Side-chain changes in a minibinder for a tetratricopeptide-like helical protein

The target is a tetratricopeptide-like helical protein from rosids, or possibly one domain of it.

Target sequence: MATATAASFNKIERAHQMYREGRYEEALGYYTEALAVAKTKPQKIALHSNRAACYLKLHHFKKAAEECTSVLELDHKHTGALMLRAQTLVTLKEYNSALFDVNQLIELNPNSEVYHNLHARLKTQVVYHFISIWL

Starting binder sequence: DEEDRDDFWAVFDEFDAEEAFEELLDEELEEMIMQLLKRGSNGDDREAAKRLLKSLRRSRRKLRRRLRRR

Structure prediction before any mutation:
Amino acid sequence: MATATAASFNKIERAHQMYREGRYEEALGYYTEALAVAKTKPQKIALHSNRAACYLKLHHFKKAAEECTSVLELDHKHTGALMLRAQTLVTLKEYNSALFDVNQLIELNPNSEVYHNLHARLKTQVVYHFISIWL
Amino acid sequence: DEEDRDDFWAVFDEFDAEEAFEELLDEELEEMIMQLLKRGSNGDDREAAKRLLKSLRRSRRKLRRRLRRR
Repeated sequence: MATATAASFNKIERAHQMYREGRYEEALGYYTEALAVAKTKPQKIALHSNRAACYLKLHHFKKAAEECTSVLELDHKHTGALMLRAQTLVTLKEYNSALFDVNQLIELNPNSEVYHNLHARLKTQVVYHFISIWL
Repeated sequence: DEEDRDDFWAVFDEFDAEEAFEELLDEELEEMIMQLLKRGSNGDDREAAKRLLKSLRRSRRKLRRRLRRR
């Protein structure tokens, strides 16, 4: 197992601070540098997830979805990536694909009130989107 | 080994993603309601849209309070 250097830890901590301050492009840059040297699967998953979150905040929705897909290729049960990809798909008006991701979340935790609430809200949004097309 | 754990490397957690998703859905619905109101909705459609908007804003405030308590 590869260990991160002290310089890598400093970059990650700085990137986290930038993200929490809303400095998403700067955080994205540091996460990208860290990903280029990431050695382990958990590190790659976390860094792809962080980049996806940055891209979503920056309204780079296609790139955010691509990063979520990269996470899910490494860990198909990654709830954060399913959430972000579903969110990105809603923004792209791909509601059936977003429903698929939310259904996966429910399969992973059938008792989650949050996931069931998201599913119900998403179903409602699909109905209103369909109605808006007719208006 | 502990420094290689997901919680050190990851910046977001499930609560941040859940909140962002719920806010997105509510934001899109609110935009749709506002468009209906601006397009000169008739009295019945206008009142229905206002009721829906009020309910939506109440739900959003309730969710934000719940997440703050965690």

Every structure and outcome here is computed by a structure prediction model, and none is measured in an assay.

The first design makes the mutations F8D/E28S, in the binder's N-terminal loop and first helix. The starting binder has no reliable placement on the target, so neither old residue has known partners. The ranking is essentially unchanged, and the starting sequence remains the current lead. These polar replacements leave the placement just as uncertain.

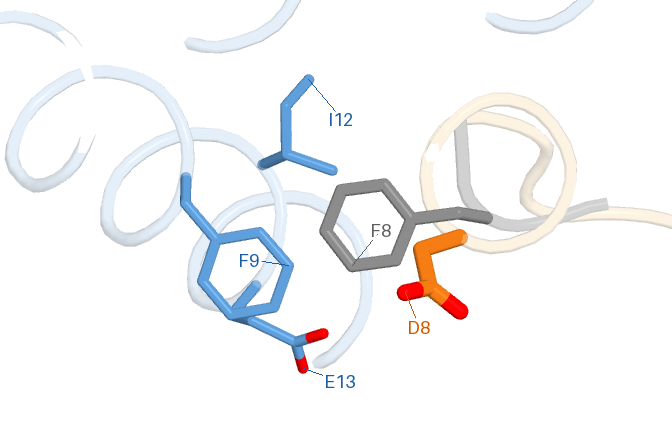
Binder mutation F8D near target F9, I12 and E13, with the old side chain gray, the new one orange and target residues blue. These views use one predicted model apiece and draw its polar contacts as dashes; only those that persist from model to model count as bonds in the text.

F21L/E28A/L36I changes the first helix, again at positions without established contacts. This design is a better predicted binder and becomes the current lead. A defined complex emerges, with binder L21 against target A86, Q87, V90 and L118, A28 against target Q125, and I36 against target Y128. Compact nonpolar side chains probably let the helix lie along the target, although no single mutation can take the credit.

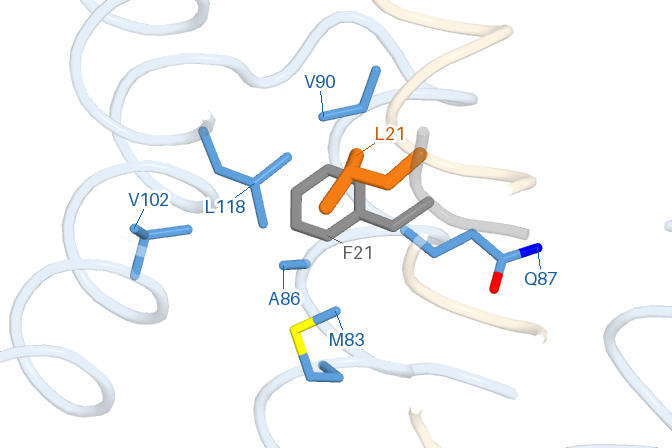
Binder mutation F21L with target M83, A86, Q87, V90 and L118.

Next comes F12Y/A28V/R39K. The binder's loop residue F12 rests on target S49, A28 meets target Q125, and R39 grazes target Y128 and L135. Predicted affinity decreases, and the mutations are dropped. The binder's position becomes uncertain, perhaps because an added hydroxyl at 12 or a branched side chain at 28 crowds a close fit.

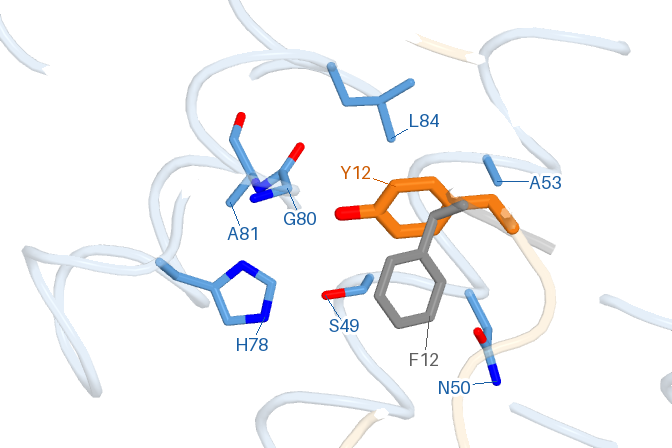
Binder mutation F12Y with target S49, N50, A53 and G80.

E2K/F12G reverses the charge of binder E2, which has no lasting target contact, and removes the ring that lies on target S49. The design ranks lower and is set aside. No dependable complex is modelled. Glycine gives up packing surface and loosens the loop, a likelier cause than the change at position 2.

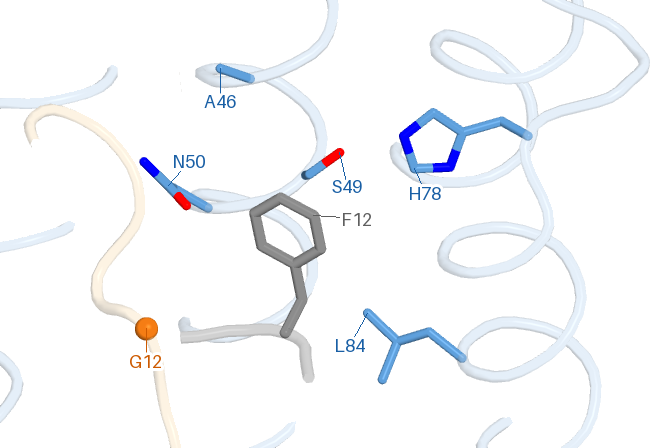
Binder mutation F12G near target A46, S49 and N50, with the variant laid onto the earlier design's pose.

F12I/E18K/L25A alters the same ring, along with binder E18, which lies on target M83 and V114, and L25, which sits against target V90, R121 and L122. The result is a much poorer predicted binder, and the lead stands. It has no settled placement. Alanine plausibly leaves a gap at 25, though every replacement of F12 has also accompanied a decline.

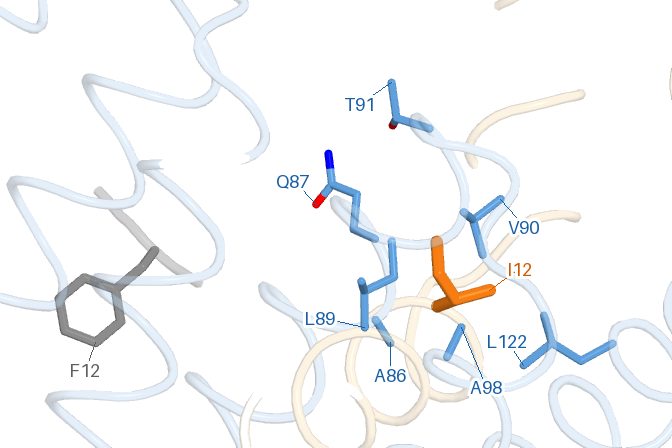
Binder mutation F12I with target A86, Q87, V90 and L122, the variant laid onto the earlier design's pose.

In F8I/W9F, both mutations fall in the loop. Binder F8 touches target F9 and I12 and forms a backbone hydrogen bond with target H16, while W9 only brushes target H16, A46 and N50. Predicted affinity increases, making this the current lead. I8 nestles among target I12, Q43, A46 and L47, binder F9 gains a backbone hydrogen bond with target N50, and V11 reaches target H16. Smaller hydrophobic side chains seem to let the loop settle closer.

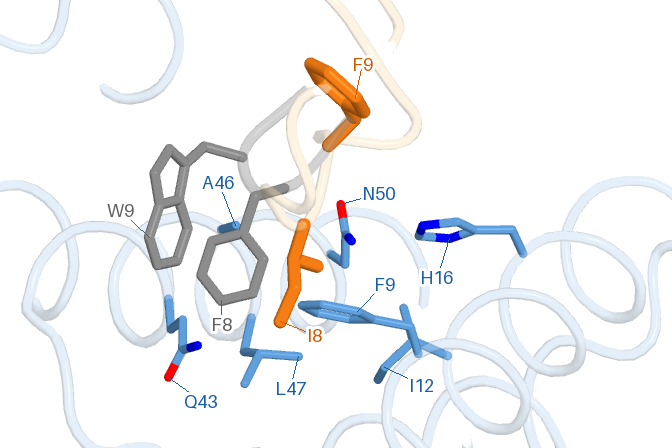
Binder mutations F8I/W9F with target I12, H16, A46, L47 and N50, the old binder laid onto the new pose.

D4N/V11G/E14R follows. Binder D4 has no regular partner, but V11 lies against target H16, Y19 and N50, with a backbone hydrogen bond to N50. E14, in the first helix, hydrogen-bonds to target T79 and Y115 and contacts T79, G80 and M83. The combination is predicted to be very harmful and is discarded. The model can no longer place the binder with confidence. Lost valine packing and a reversed charge at 14 could each be responsible.

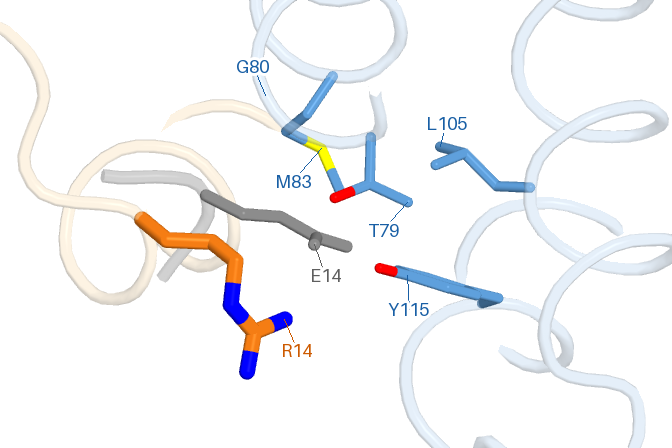
Binder mutation E14R with target T79, G80, M83 and Y115.

E14K/I36F replaces that glutamate together with the binder isoleucine resting on target Y128. This design ranks far lower and is not kept. Neither new residue holds a contact, and binder I8 leaves target Q43, A46 and L47 as the loop shifts. Lysine cannot accept hydrogen bonds from the target's hydroxyl groups as glutamate can, and phenylalanine may be too bulky at 36.

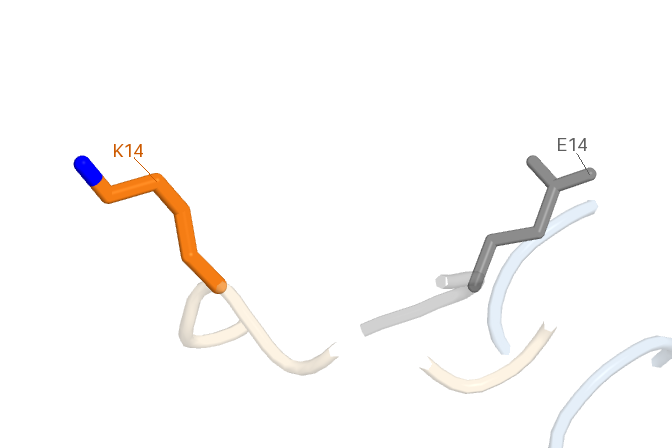
Binder mutation E14K, with the old binder laid onto the new pose and no target residue close enough to draw.

E14Q/G40S exchanges the carboxylate beside target T79 and Y115 for an amide, and adds a side chain at a binder loop position with no persistent target contact. Predicted affinity decreases sharply, so the lead is retained. The complex is again unresolved. With arginine, lysine and glutamine all appearing in much poorer designs, the negative charge at 14 probably matters, although each came with other mutations, and G40 may be needed for its flexibility.

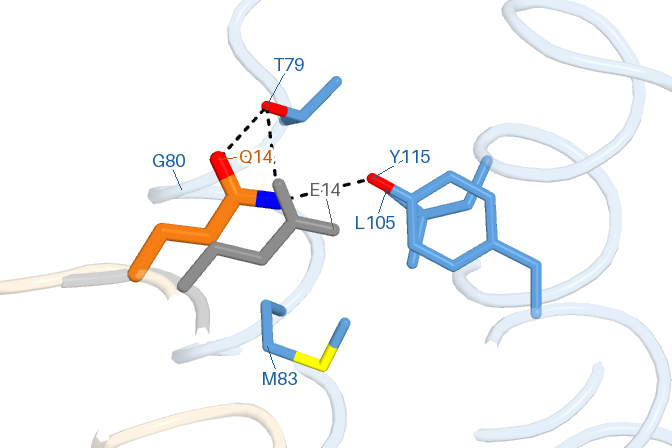
Binder mutation E14Q with target T79, G80, M83 and Y115.

F9L/E18L/L21V involves the binder residues that bond to target N50, lie on target M83 and V114, and fill the patch around target A86, Q87, V90 and L118, respectively. The set is predicted to be harmless but brings no advance, and the lead stays. L9 keeps the backbone hydrogen bond and L18 keeps its neighbours, suggesting that neither the ring nor the charge is essential. V21 reaches only target Q87 and L118. Binder L24 gains target T91, while I36 loses target Y128.

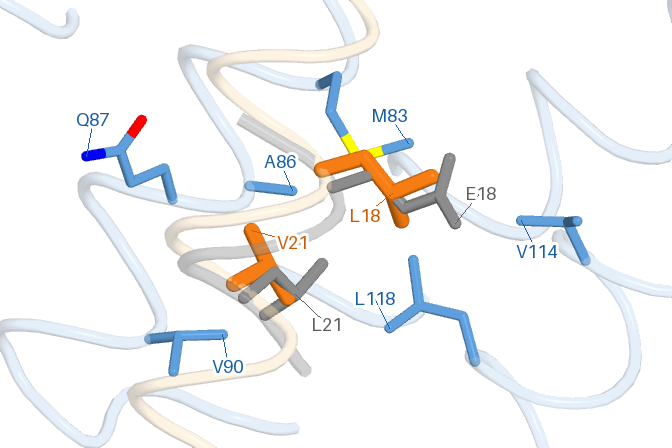
Binder mutations L21V/E18L with target M83, Q87, V90, V114 and L118.

A17L/A20R enlarges two alanines of the first helix, one facing target M83 and L84, the other target Q87. The design is a poorer predicted binder and is left behind. The new residues keep those partners, but binder E14 loses its hydrogen bond to target Y115, and E22 its backbone hydrogen bond with target R121. The combined bulk may nudge the helix out of position.

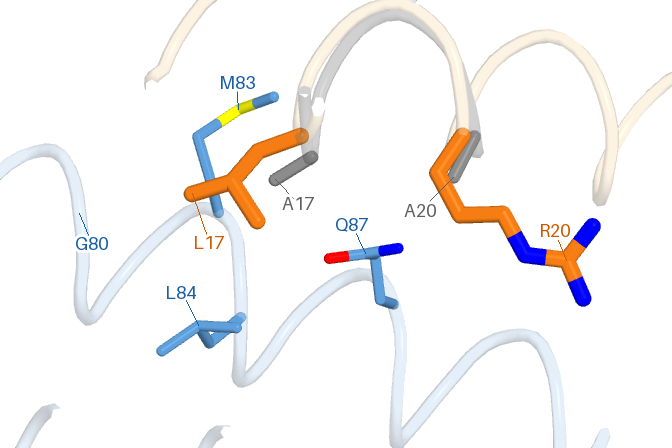
Binder mutations A17L/A20R with target G80, M83, L84 and Q87.

A17V/L21W/L25M changes successive turns of the binder helix, which cover target M83 and L84, the patch around Q87 and L118, and V90, R121 and L122. It ranks far below the lead, which is unchanged. No convincing placement survives. Tryptophan is probably too large for a site that accommodates leucine or valine, though the other mutations may contribute.

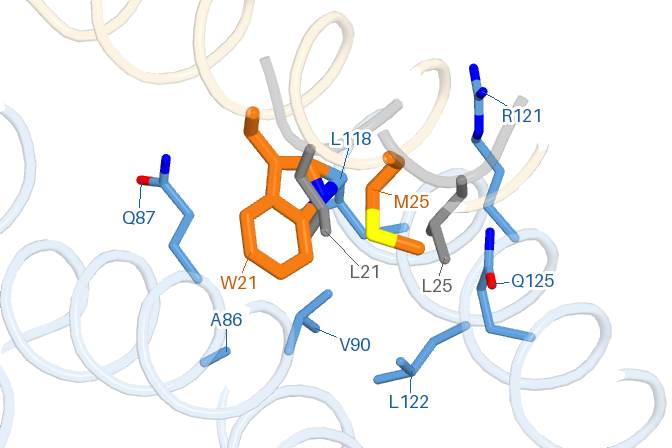
Binder mutations L21W/L25M with target Q87, V90, L118, R121 and L122.

L25I/M32S modifies the binder leucine against target V90, R121 and L122 and the methionine against target T124 and Y128. The pair is predicted to be helpful and is carried forward. I25 keeps the same partners, while S32 hydrogen-bonds to target Q125 and still touches Y128. Binder A17 gains a backbone hydrogen bond with target Q87, and E14 trades its bond to target Y115 for one to the backbone of G80. The new polar contact and a slightly reseated helix may explain the gain.

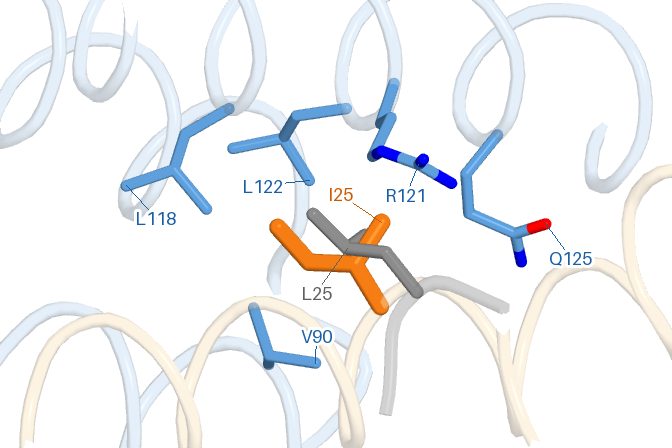
Binder mutation L25I with target V90, L118, R121 and L122.

In A20R/Q35K/R68A, binder A20 and Q35 make only glancing contact with target Q87 and S132, respectively, and R68, in the second helix, has no stable partner. The design ranks higher and takes over as the current lead. K35 now lies against target S132, but R20 stays marginal and A68 remains unengaged. Some contacts elsewhere disappear, including binder E14 against target T79, so the contacts do not clearly explain the improvement.

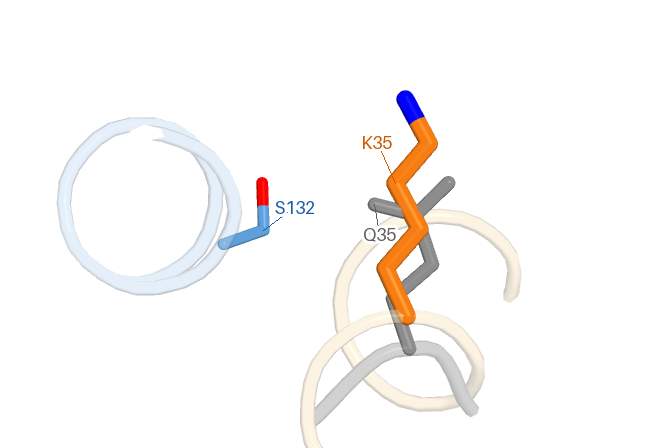
Binder mutation Q35K with target S132.

A17L/E22M replaces the binder alanine whose backbone bond involves target Q87 and the glutamate that forms a salt bridge with target R121. Predicted affinity holds level, and neither mutation is adopted. L17 keeps the bond and adds packing on target G80 and M83, while M22 spreads over target N117, L118 and R121. Extra packing may offset the lost salt bridge.

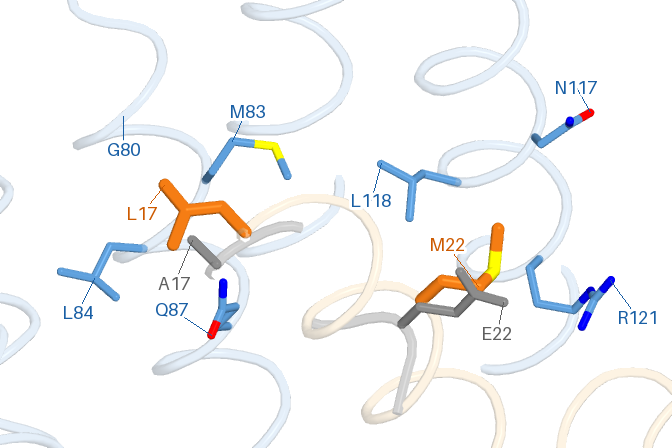
Binder mutations E22M/A17L with target G80, M83, Q87, N117, L118 and R121.

A17L/S41K pairs the same change beside target Q87 with one at a binder loop serine that has no consistent contact. The design ranks about the same, and the lead stands. L17 adds contact with target M83, K41 finds no partner, and binder R39 loses its hydrogen bond to the backbone of target S132. Leucine appears tolerable at 17 in this setting, so its earlier decline alongside A20R may depend on the surrounding sequence.

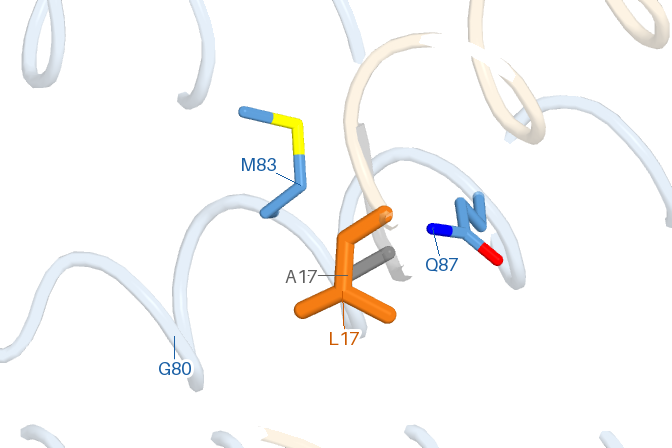
Binder mutation A17L with target G80, M83 and Q87.

The best design overall carries F8I/W9F/A20R/F21L/L25I/E28A/M32S/Q35K/L36I/R68A. It is a far better predicted binder than the start, with a confidently modelled interface.

Final binder sequence: DEEDRDDIFAVFDEFDAEERLEELIDEALEESIMKILKRGSNGDDREAAKRLLKSLRRSRRKLRRRLARR

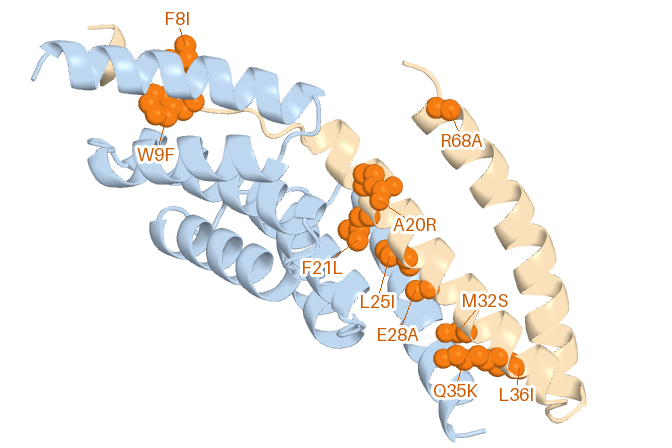
The final complex, with the target pale blue, the binder pale orange and side chains that differ from the start as orange spheres.

For this target, the predictions favor a hydrophobic loop followed by a long, closely fitted helix. In the binder's loop, they favor isoleucine at 8, phenylalanine or leucine at 9, valine at 11 and phenylalanine at 12, with backbone hydrogen bonds to target H16 and N50. Along the helix, medium aliphatic side chains suit 21 and 25, over target V90, L118 and L122. Small residues suit 28 and 32 beside target Q125, and L29, I33 and I36 cover target Y128. Salt bridges complete the modelled interface, from binder E22 and D26 to target R121 and from E31 to target K93, though methionine can stand in at 22.

The predictions also favor keeping E14, even though it has no firm contact in the final model. The changes to avoid, all seen only in combination, are replacing binder F12 or E14, stripping the side chain from 11 or 25, and putting a large aromatic ring at 21 or 36.